The target was [ribosomal protein bS18]-alanine N-acetyltransferase from an Omnitrophica bacterium.

Target sequence: MIVELTREFLDQILALENLCFSEPWTHDAYAAEFMHVYSHTWGWVEEENLVGYLTGWLVFEEFHIANLAVHPDHRRKGIAQTLLDFTLCWAARNEGRVSLLEVRASNEAAIELYRRNGFKSVMTRRNYYSNPVEDALILRKELGVE

Starting binder sequence: SEKEIKKLMVRFRLVLARHNVDVPGVDEVAADVFGGDLRNLGEFLDDAAAYVRRELADPPNAAVREVLLDLLEEARELLEEEQ

Predicted structure:
Amino acid sequence: MIVELTREFLDQILALENLCFSEPWTHDAYAAEFMHVYSHTWGWVEEENLVGYLTGWLVFEEFHIANLAVHPDHRRKGIAQTLLDFTLCWAARNEGRVSLLEVRASNEAAIELYRRNGFKSVMTRRNYYSNPVEDALILRKELGVE
Amino acid sequence: SEKEIKKLMVRFRLVLARHNVDVPGVDEVAADVFGGDLRNLGEFLDDAAAYVRRELADPPNAAVREVLLDLLEEARELLEEEQ
């Protein structure tokens, strides 16, 4: 079940962050997200256990996907696709017209997921990431008209 | 316009988050701007630019430093238009 997360899920979000990313956000950084009016996090919750989440920032017509994570033991079950479908639909219903994100050029699985969902590469930023140094793709999708 | 300033502040915070860069005061100024208060934005933009130039001076940071400085410069230009 997808629900918008409150700060009661903060410890579980951070646990997934540490499992999924080499440079996870700090506790204080993620706690701050619950205080920003433009920041929204939706989670796939099974019996109070957070299985995956998407954090997006909606500011006027722009929906920025900041993080998308699924617990490693629950991958290949369509959870990432479902979270993405849900949040893009939500953004479109809340005045979102475009969605944007950044991804490492080598992250083929994420790039394919986003391309299947109508995102297109609109820019490459050379040597944008570190550890290791790598290009970023900037992906953009136009959202439905309301 | 104030709308465009808000969008730039979010883009700036996104780059900071993706690269684990901590610019002092950004969360407070972002909250001020989203509440319609631009009075401290100019000082923040100057302080943030100096901070980014200093803390991201090393060559491996050149790409992210340039992106951050470009965003700060664009925000300054928009702020001057708001006068």

All structures and binding outcomes described here came from computation, not measurement.

For the R13L variant, predicted binding was about the same as for the starting design, which remained the incumbent, or best design so far. In the binder's first helix, R13 had formed a salt bridge with target E33 and a hydrogen bond with target Y38, while lying against target Y38 and W57. Leucine kept only the W57 contact. The polar bonds therefore appeared dispensable, although a new salt bridge from binder R18 to target E102 may have compensated.

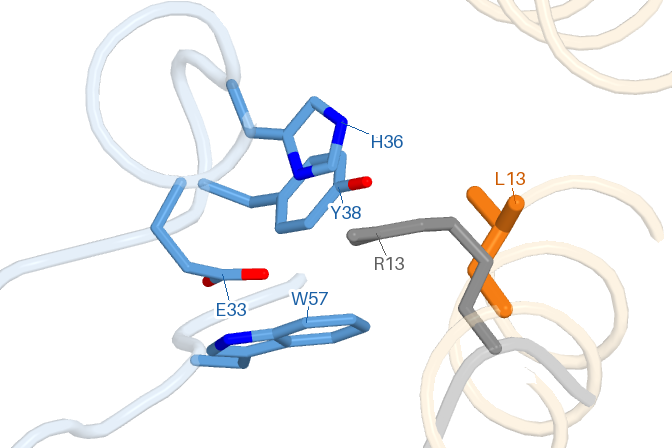
R13L beside target E33, H36, Y38 and W57, with the old side chain in gray, the new one in orange and target residues in blue. These views use one predicted model apiece and draw its polar contacts as dashes; the discussion ignores those that don't recur across predictions.

According to the model, K3V + V10S + R11M greatly diminished binding, and no reliable placement emerged. These first-helix edits removed the charges that paired binder K3 with target E61 and binder R11 with target E62. They also put a small polar group where binder V10 had met target Y38, W57 and V59. Any of these losses could have been responsible.

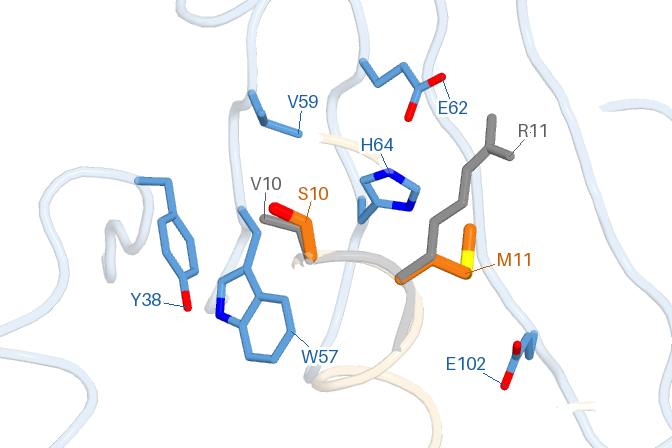
V10S and R11M, overlaid on the earlier pose, near target Y38, W57, V59 and E62.

Relative to the incumbent, K7R weakened the predicted association and left the binder's placement uncertain. Lysine, in the first helix, had lain along target V59, F60 and E62 and formed salt bridges with target E61 and E62. Arginine retained the charge, so the site may also have depended on lysine's slimmer shape.

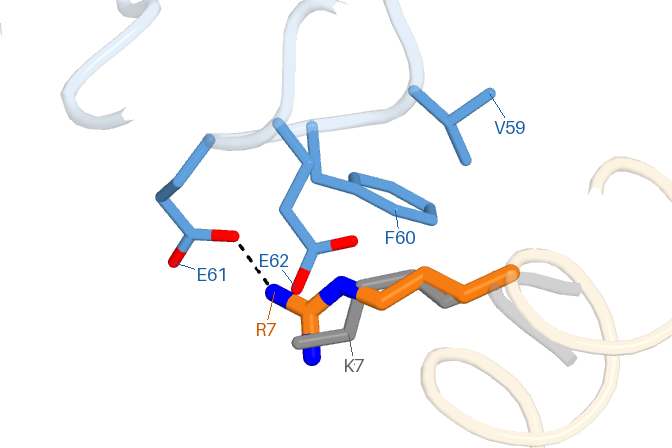
K7R beside target V59, F60, E61 and E62.

The K7T + D27R change seemed to hurt modelled binding badly, yielding no dependable complex. Threonine lacked the reach and charge to pair with target E61 and E62, while arginine replaced a second-helix aspartate that had hydrogen-bonded to target H36. The two effects could not be separated.

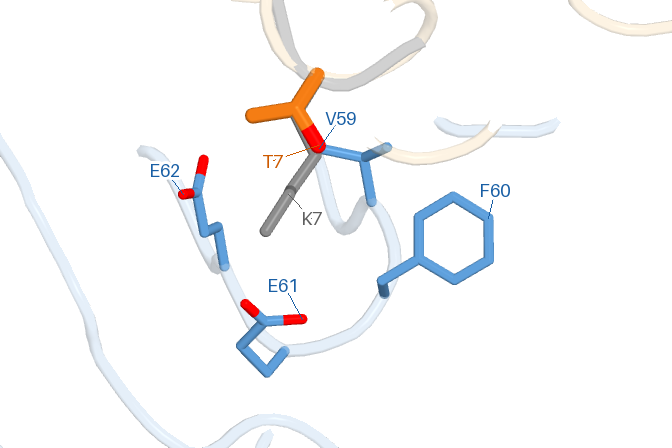
K7T, overlaid on the earlier pose, near target V59, F60, E61 and E62.

For R13E, the prediction was weaker binding. Glutamate lost arginine's bonds to target E33 and Y38 and only grazed target Y38 and W57. Since neutral leucine had been tolerated, a likely cause was the negative charge placed near target E33, together with poorer coverage of the aromatic rings.

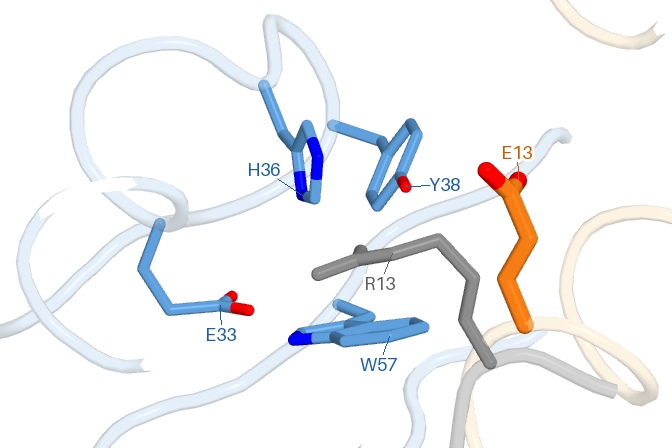
R13E beside target E33, H36, Y38 and W57.

For the R13K variant, the interface was computed to bind about as well as the incumbent's. Lysine rested against target Y38 and W57 without reproducing arginine's salt bridge or hydrogen bond. As with leucine, hydrocarbon contact with target W57 apparently sufficed. Arginine was retained.

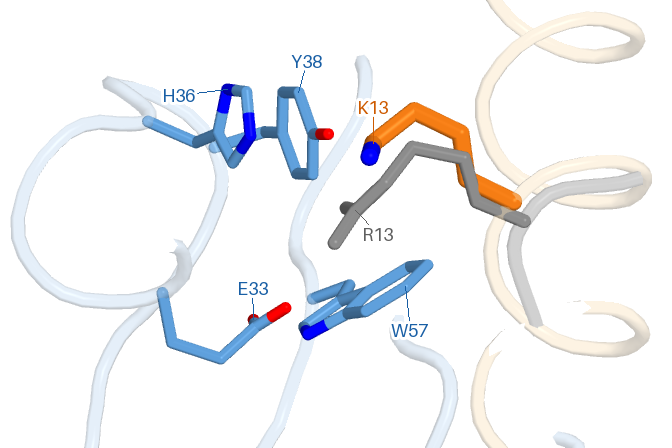
R13K beside target E33, H36, Y38 and W57.

The model indicated that V10L sharply reduced binding, and it could not position the binder with confidence. Valine had sat among target Y38, W57 and V59. Leucine is also hydrophobic but is longer and branches farther from the backbone, which suggested a site with little spare room.

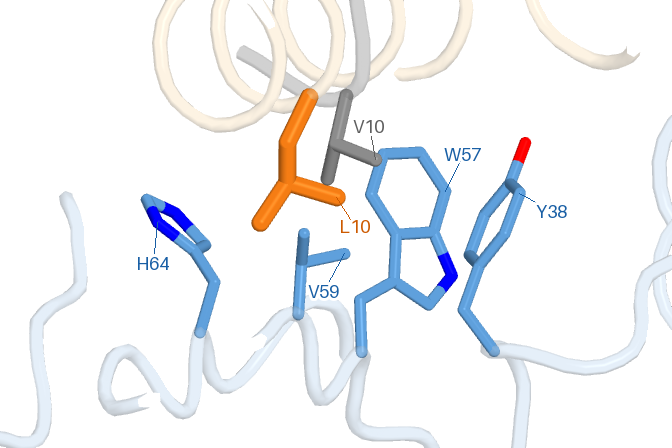
V10L beside target Y38, W57, V59 and H64.

Compared with the incumbent, K3R + L14M + A17I strengthened the predicted association and took its place. Along the first helix, R3 preserved lysine's contact with target F60 and salt bridge with target E61. M14 kept target W57 and H64 but lost A66, and I17 extended alanine's contact with target W25 to include W57. Elsewhere, binder R18 gained a salt bridge to target E102, while binder K7 lost its bridge to target E62. Fuller coverage of the tryptophans was a plausible benefit, but no edit was tested alone.

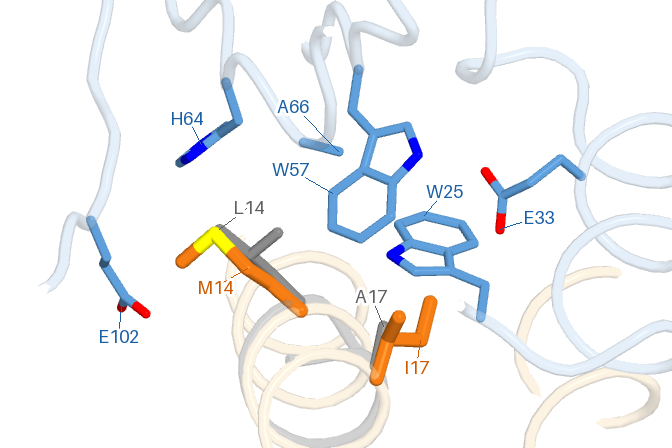
L14M and A17I beside target W25, W57, H64 and A66.

The F34A change seemed to harm computed binding. From the second helix, phenylalanine had covered target V37, Y38 and V59, whereas alanine reached only Y38. Binder K7 regained its salt bridge with target E62, but this apparently could not make up for the lost hydrophobic surface.

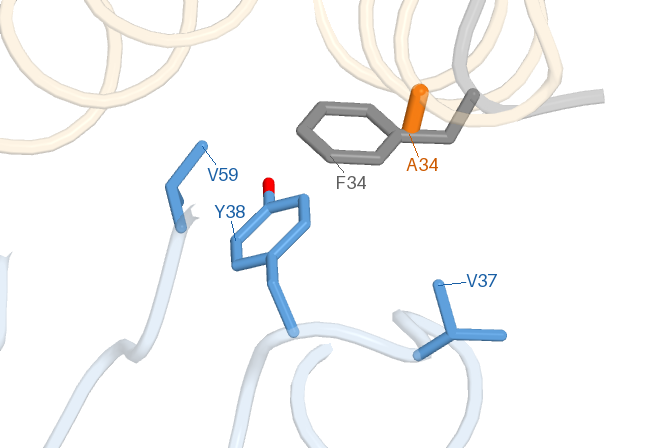
F34A beside target V37, Y38 and V59.

For D32K + V64A, the prediction was improved binding, and this variant became the incumbent. Neither position, in the second and fourth helices respectively, touched the target consistently before or after. Binder D27 settled against target H36, and binder R18 lost a hydrogen bond to the backbone of target I65. These shifts did not clearly explain the gain.

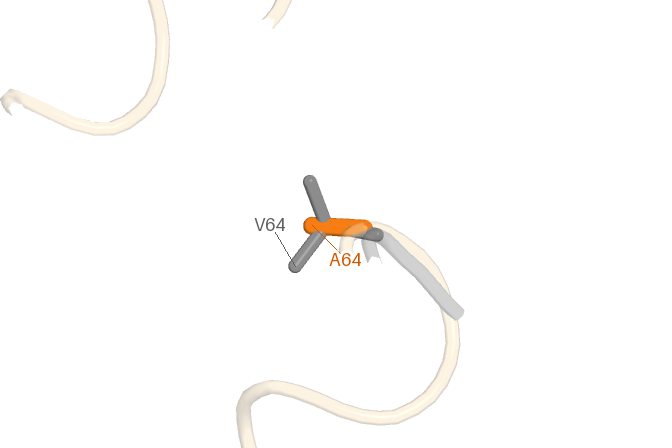
V64A, with no target residue close enough to be drawn.

For the R18M + H19F + D27S variant, predicted binding was far worse, with no trustworthy docking arrangement. In the first helix, R18 had bonded to target E102 and the backbone of target A66, and H19 to the backbone of target Y128. Neither methionine nor phenylalanine could supply such side-chain bonds. Serine also shortened the residue that had met target M35 and H36, so the cause remained unassigned.

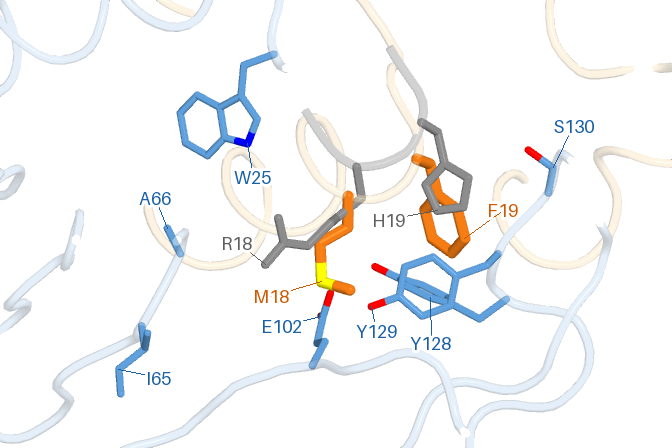
R18M and H19F, overlaid on the earlier pose, near target A66, E102 and Y128.

By the model's account, D27S + A30W greatly diminished binding. In the second helix, serine lost aspartate's hydrogen bond to target H36 and scarcely reached target M35 or H36. Tryptophan, replacing an alanine that had skimmed target H36, leaned on target Y38. Binder R13 lost its hydrogen bond to that tyrosine, and binder F34 lost target V37. The bulky ring may have crowded its neighbours, though the serine could equally have mattered.

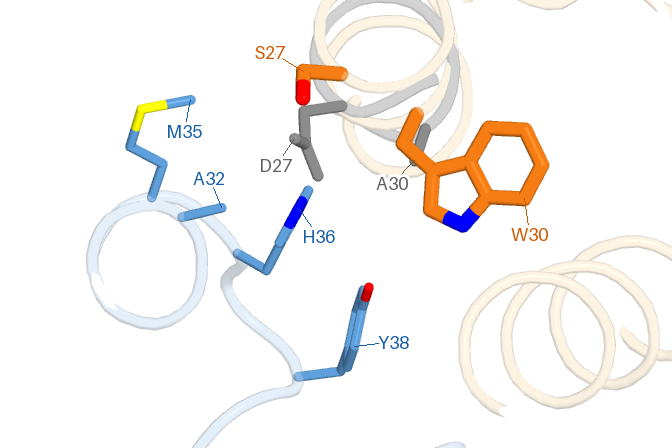
D27S and A30W beside target A32, M35, H36 and Y38.

Against the incumbent, V10H + M14L + V67T severely weakened the predicted association, and no convincing complex formed in the model. M14L restored the starting residue near target W57, and V67T altered a marginal fourth-helix contact with target R125 and Y128. Given the V10L result, a larger, polar histidine among target Y38, W57 and V59 was the leading suspect, though unproven.

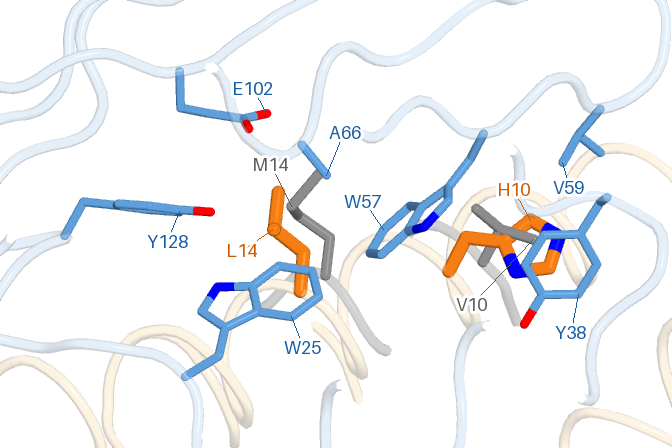
M14L and V10H beside target W25, Y38, W57, V59 and A66.

The A31N change seemed to hurt greatly in the prediction. This second-helix alanine had only brushed target H36. Asparagine formed a hydrogen bond with it, but binder F34 lost contact with target V37. The new bond may have come at the expense of nearby hydrophobic packing, although the contacts hardly accounted for so large a decline.

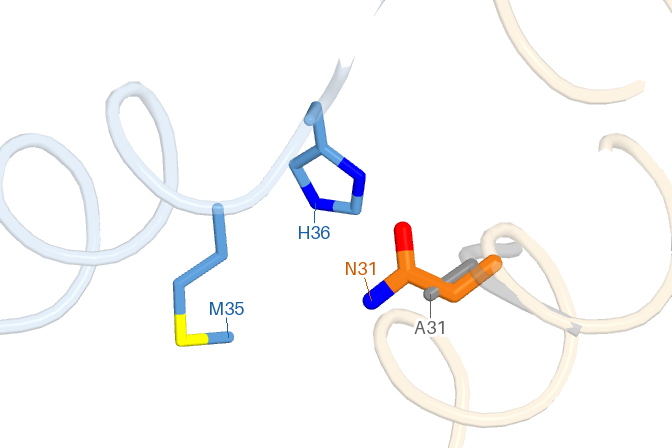
A31N beside target M35 and H36.

For A30I, the prediction was stronger binding, and the edit was carried forward. Isoleucine turned alanine's glancing approach to target H36 into a firm contact, with no losses elsewhere. A medium-sized hydrophobic side chain probably filled the gap without the disturbance seen in the tryptophan-containing variant.

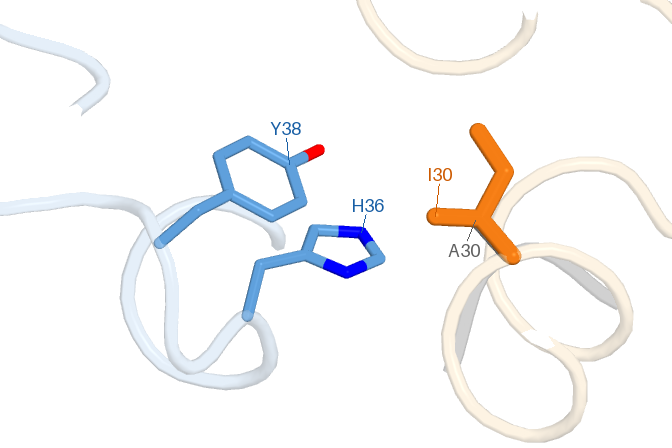
A30I beside target H36 and Y38.

For the L68A variant, the interface was predicted to bind better, making it the new incumbent. Neither leucine nor alanine at this fourth-helix position made lasting contact with the target. However, binder N61 gained a hydrogen bond to target S130, and binder A63 came to rest against target N127. The smaller side chain may have let the helix settle closer.

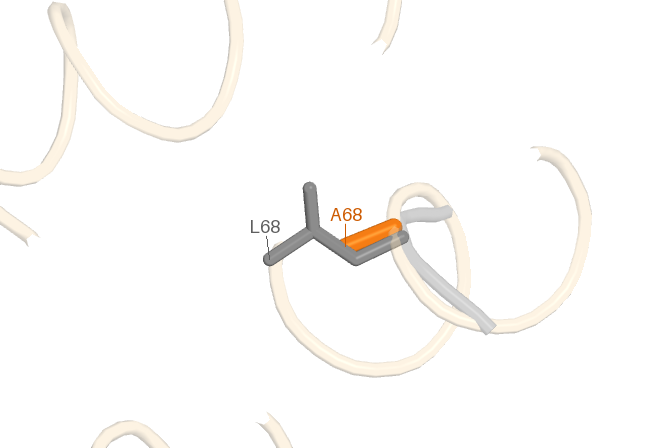
L68A, with no target residue close enough to be drawn.

In the model, K7V + R13F markedly diminished binding. Valine touched target V59 but lost lysine's salt bridge with target E61 and its contacts with target F60 and E62. Phenylalanine kept target H36 and W57 but gave up arginine's bonds to target A29, E33 and Y38. Binder D27 and I30 also lost their packing against target H36. Earlier tolerance at binder position 13 pointed toward K7V, but the aromatic ring could have contributed.

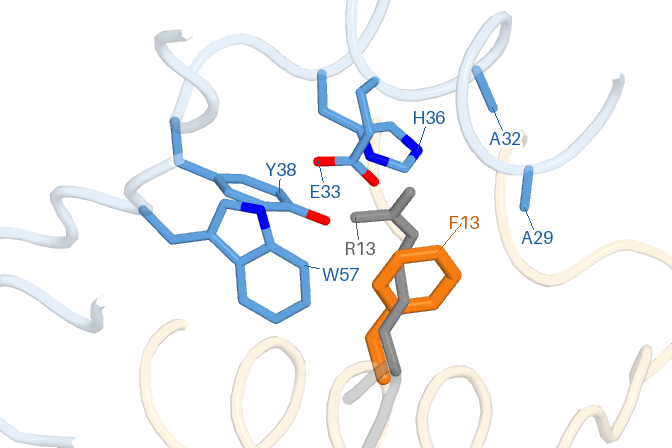
R13F beside target A29, E33, H36, Y38 and W57.

Relative to the incumbent, K7L + F34Y + A64S greatly weakened the predicted association. Tyrosine preserved phenylalanine's contacts with target V37, Y38 and V59, and serine made fuller contact with target Y128. Leucine lay against target V59 and F60 but could not bridge to target E61. Binder H19 lost its packing against target Y128, and binder N61 its bond to target S130. Losing the lysine was again a plausible cause, though it was not isolated here.

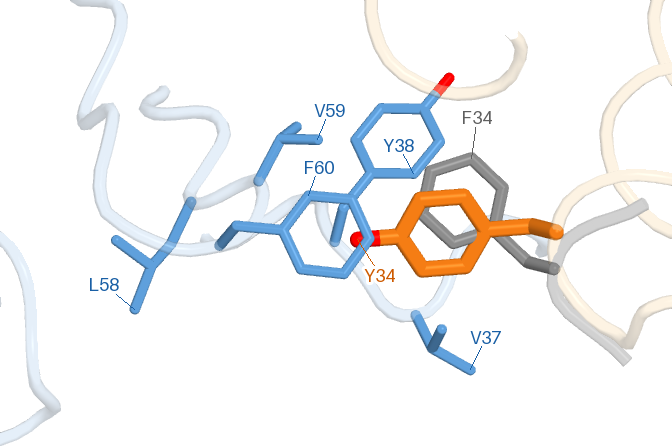
F34Y beside target V37, Y38, V59 and F60.

The best design overall carried K3R + L14M + A17I + A30I + D32K + V64A + L68A. It was predicted to bind far better than the starting design, with a confidently modelled interface.

Final binder sequence: SEREIKKLMVRFRMVLIRHNVDVPGVDEVIAKVFGGDLRNLGEFLDDAAAYVRRELADPPNAAAREVALDLLEEARELLEEEQ

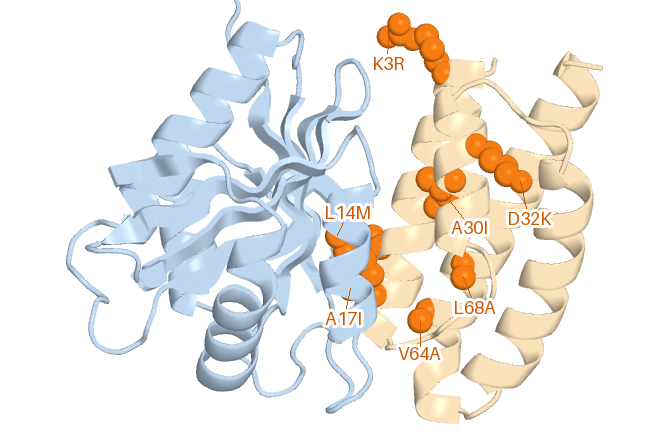
The whole final complex, with the target in pale blue, the binder in pale orange and side chains that differ from the start as orange spheres.

The predictions favored a closely fitted hydrophobic centre: compact valine at binder position 10 among target Y38, W57 and V59, phenylalanine at 34 over target V37, Y38 and V59, and isoleucine at 30 against target H36. Binder M14 and I17, adopted together with R3, covered target W57 and W25. Around this centre, the models favored lysine specifically at binder position 7, near target E61 and E62. Binder R3, R11 and R18 also paired with target glutamates, and binder H19 and D27 supplied hydrogen bonds, although their individual value was not established. Binder position 13 accepted arginine, lysine or leucine, and alanine at 68 appeared to help indirectly.

The predictions argued against enlarging binder V10, replacing K7, shrinking F34, placing a negative charge at 13 or introducing asparagine at 31, even though it offered an extra hydrogen bond.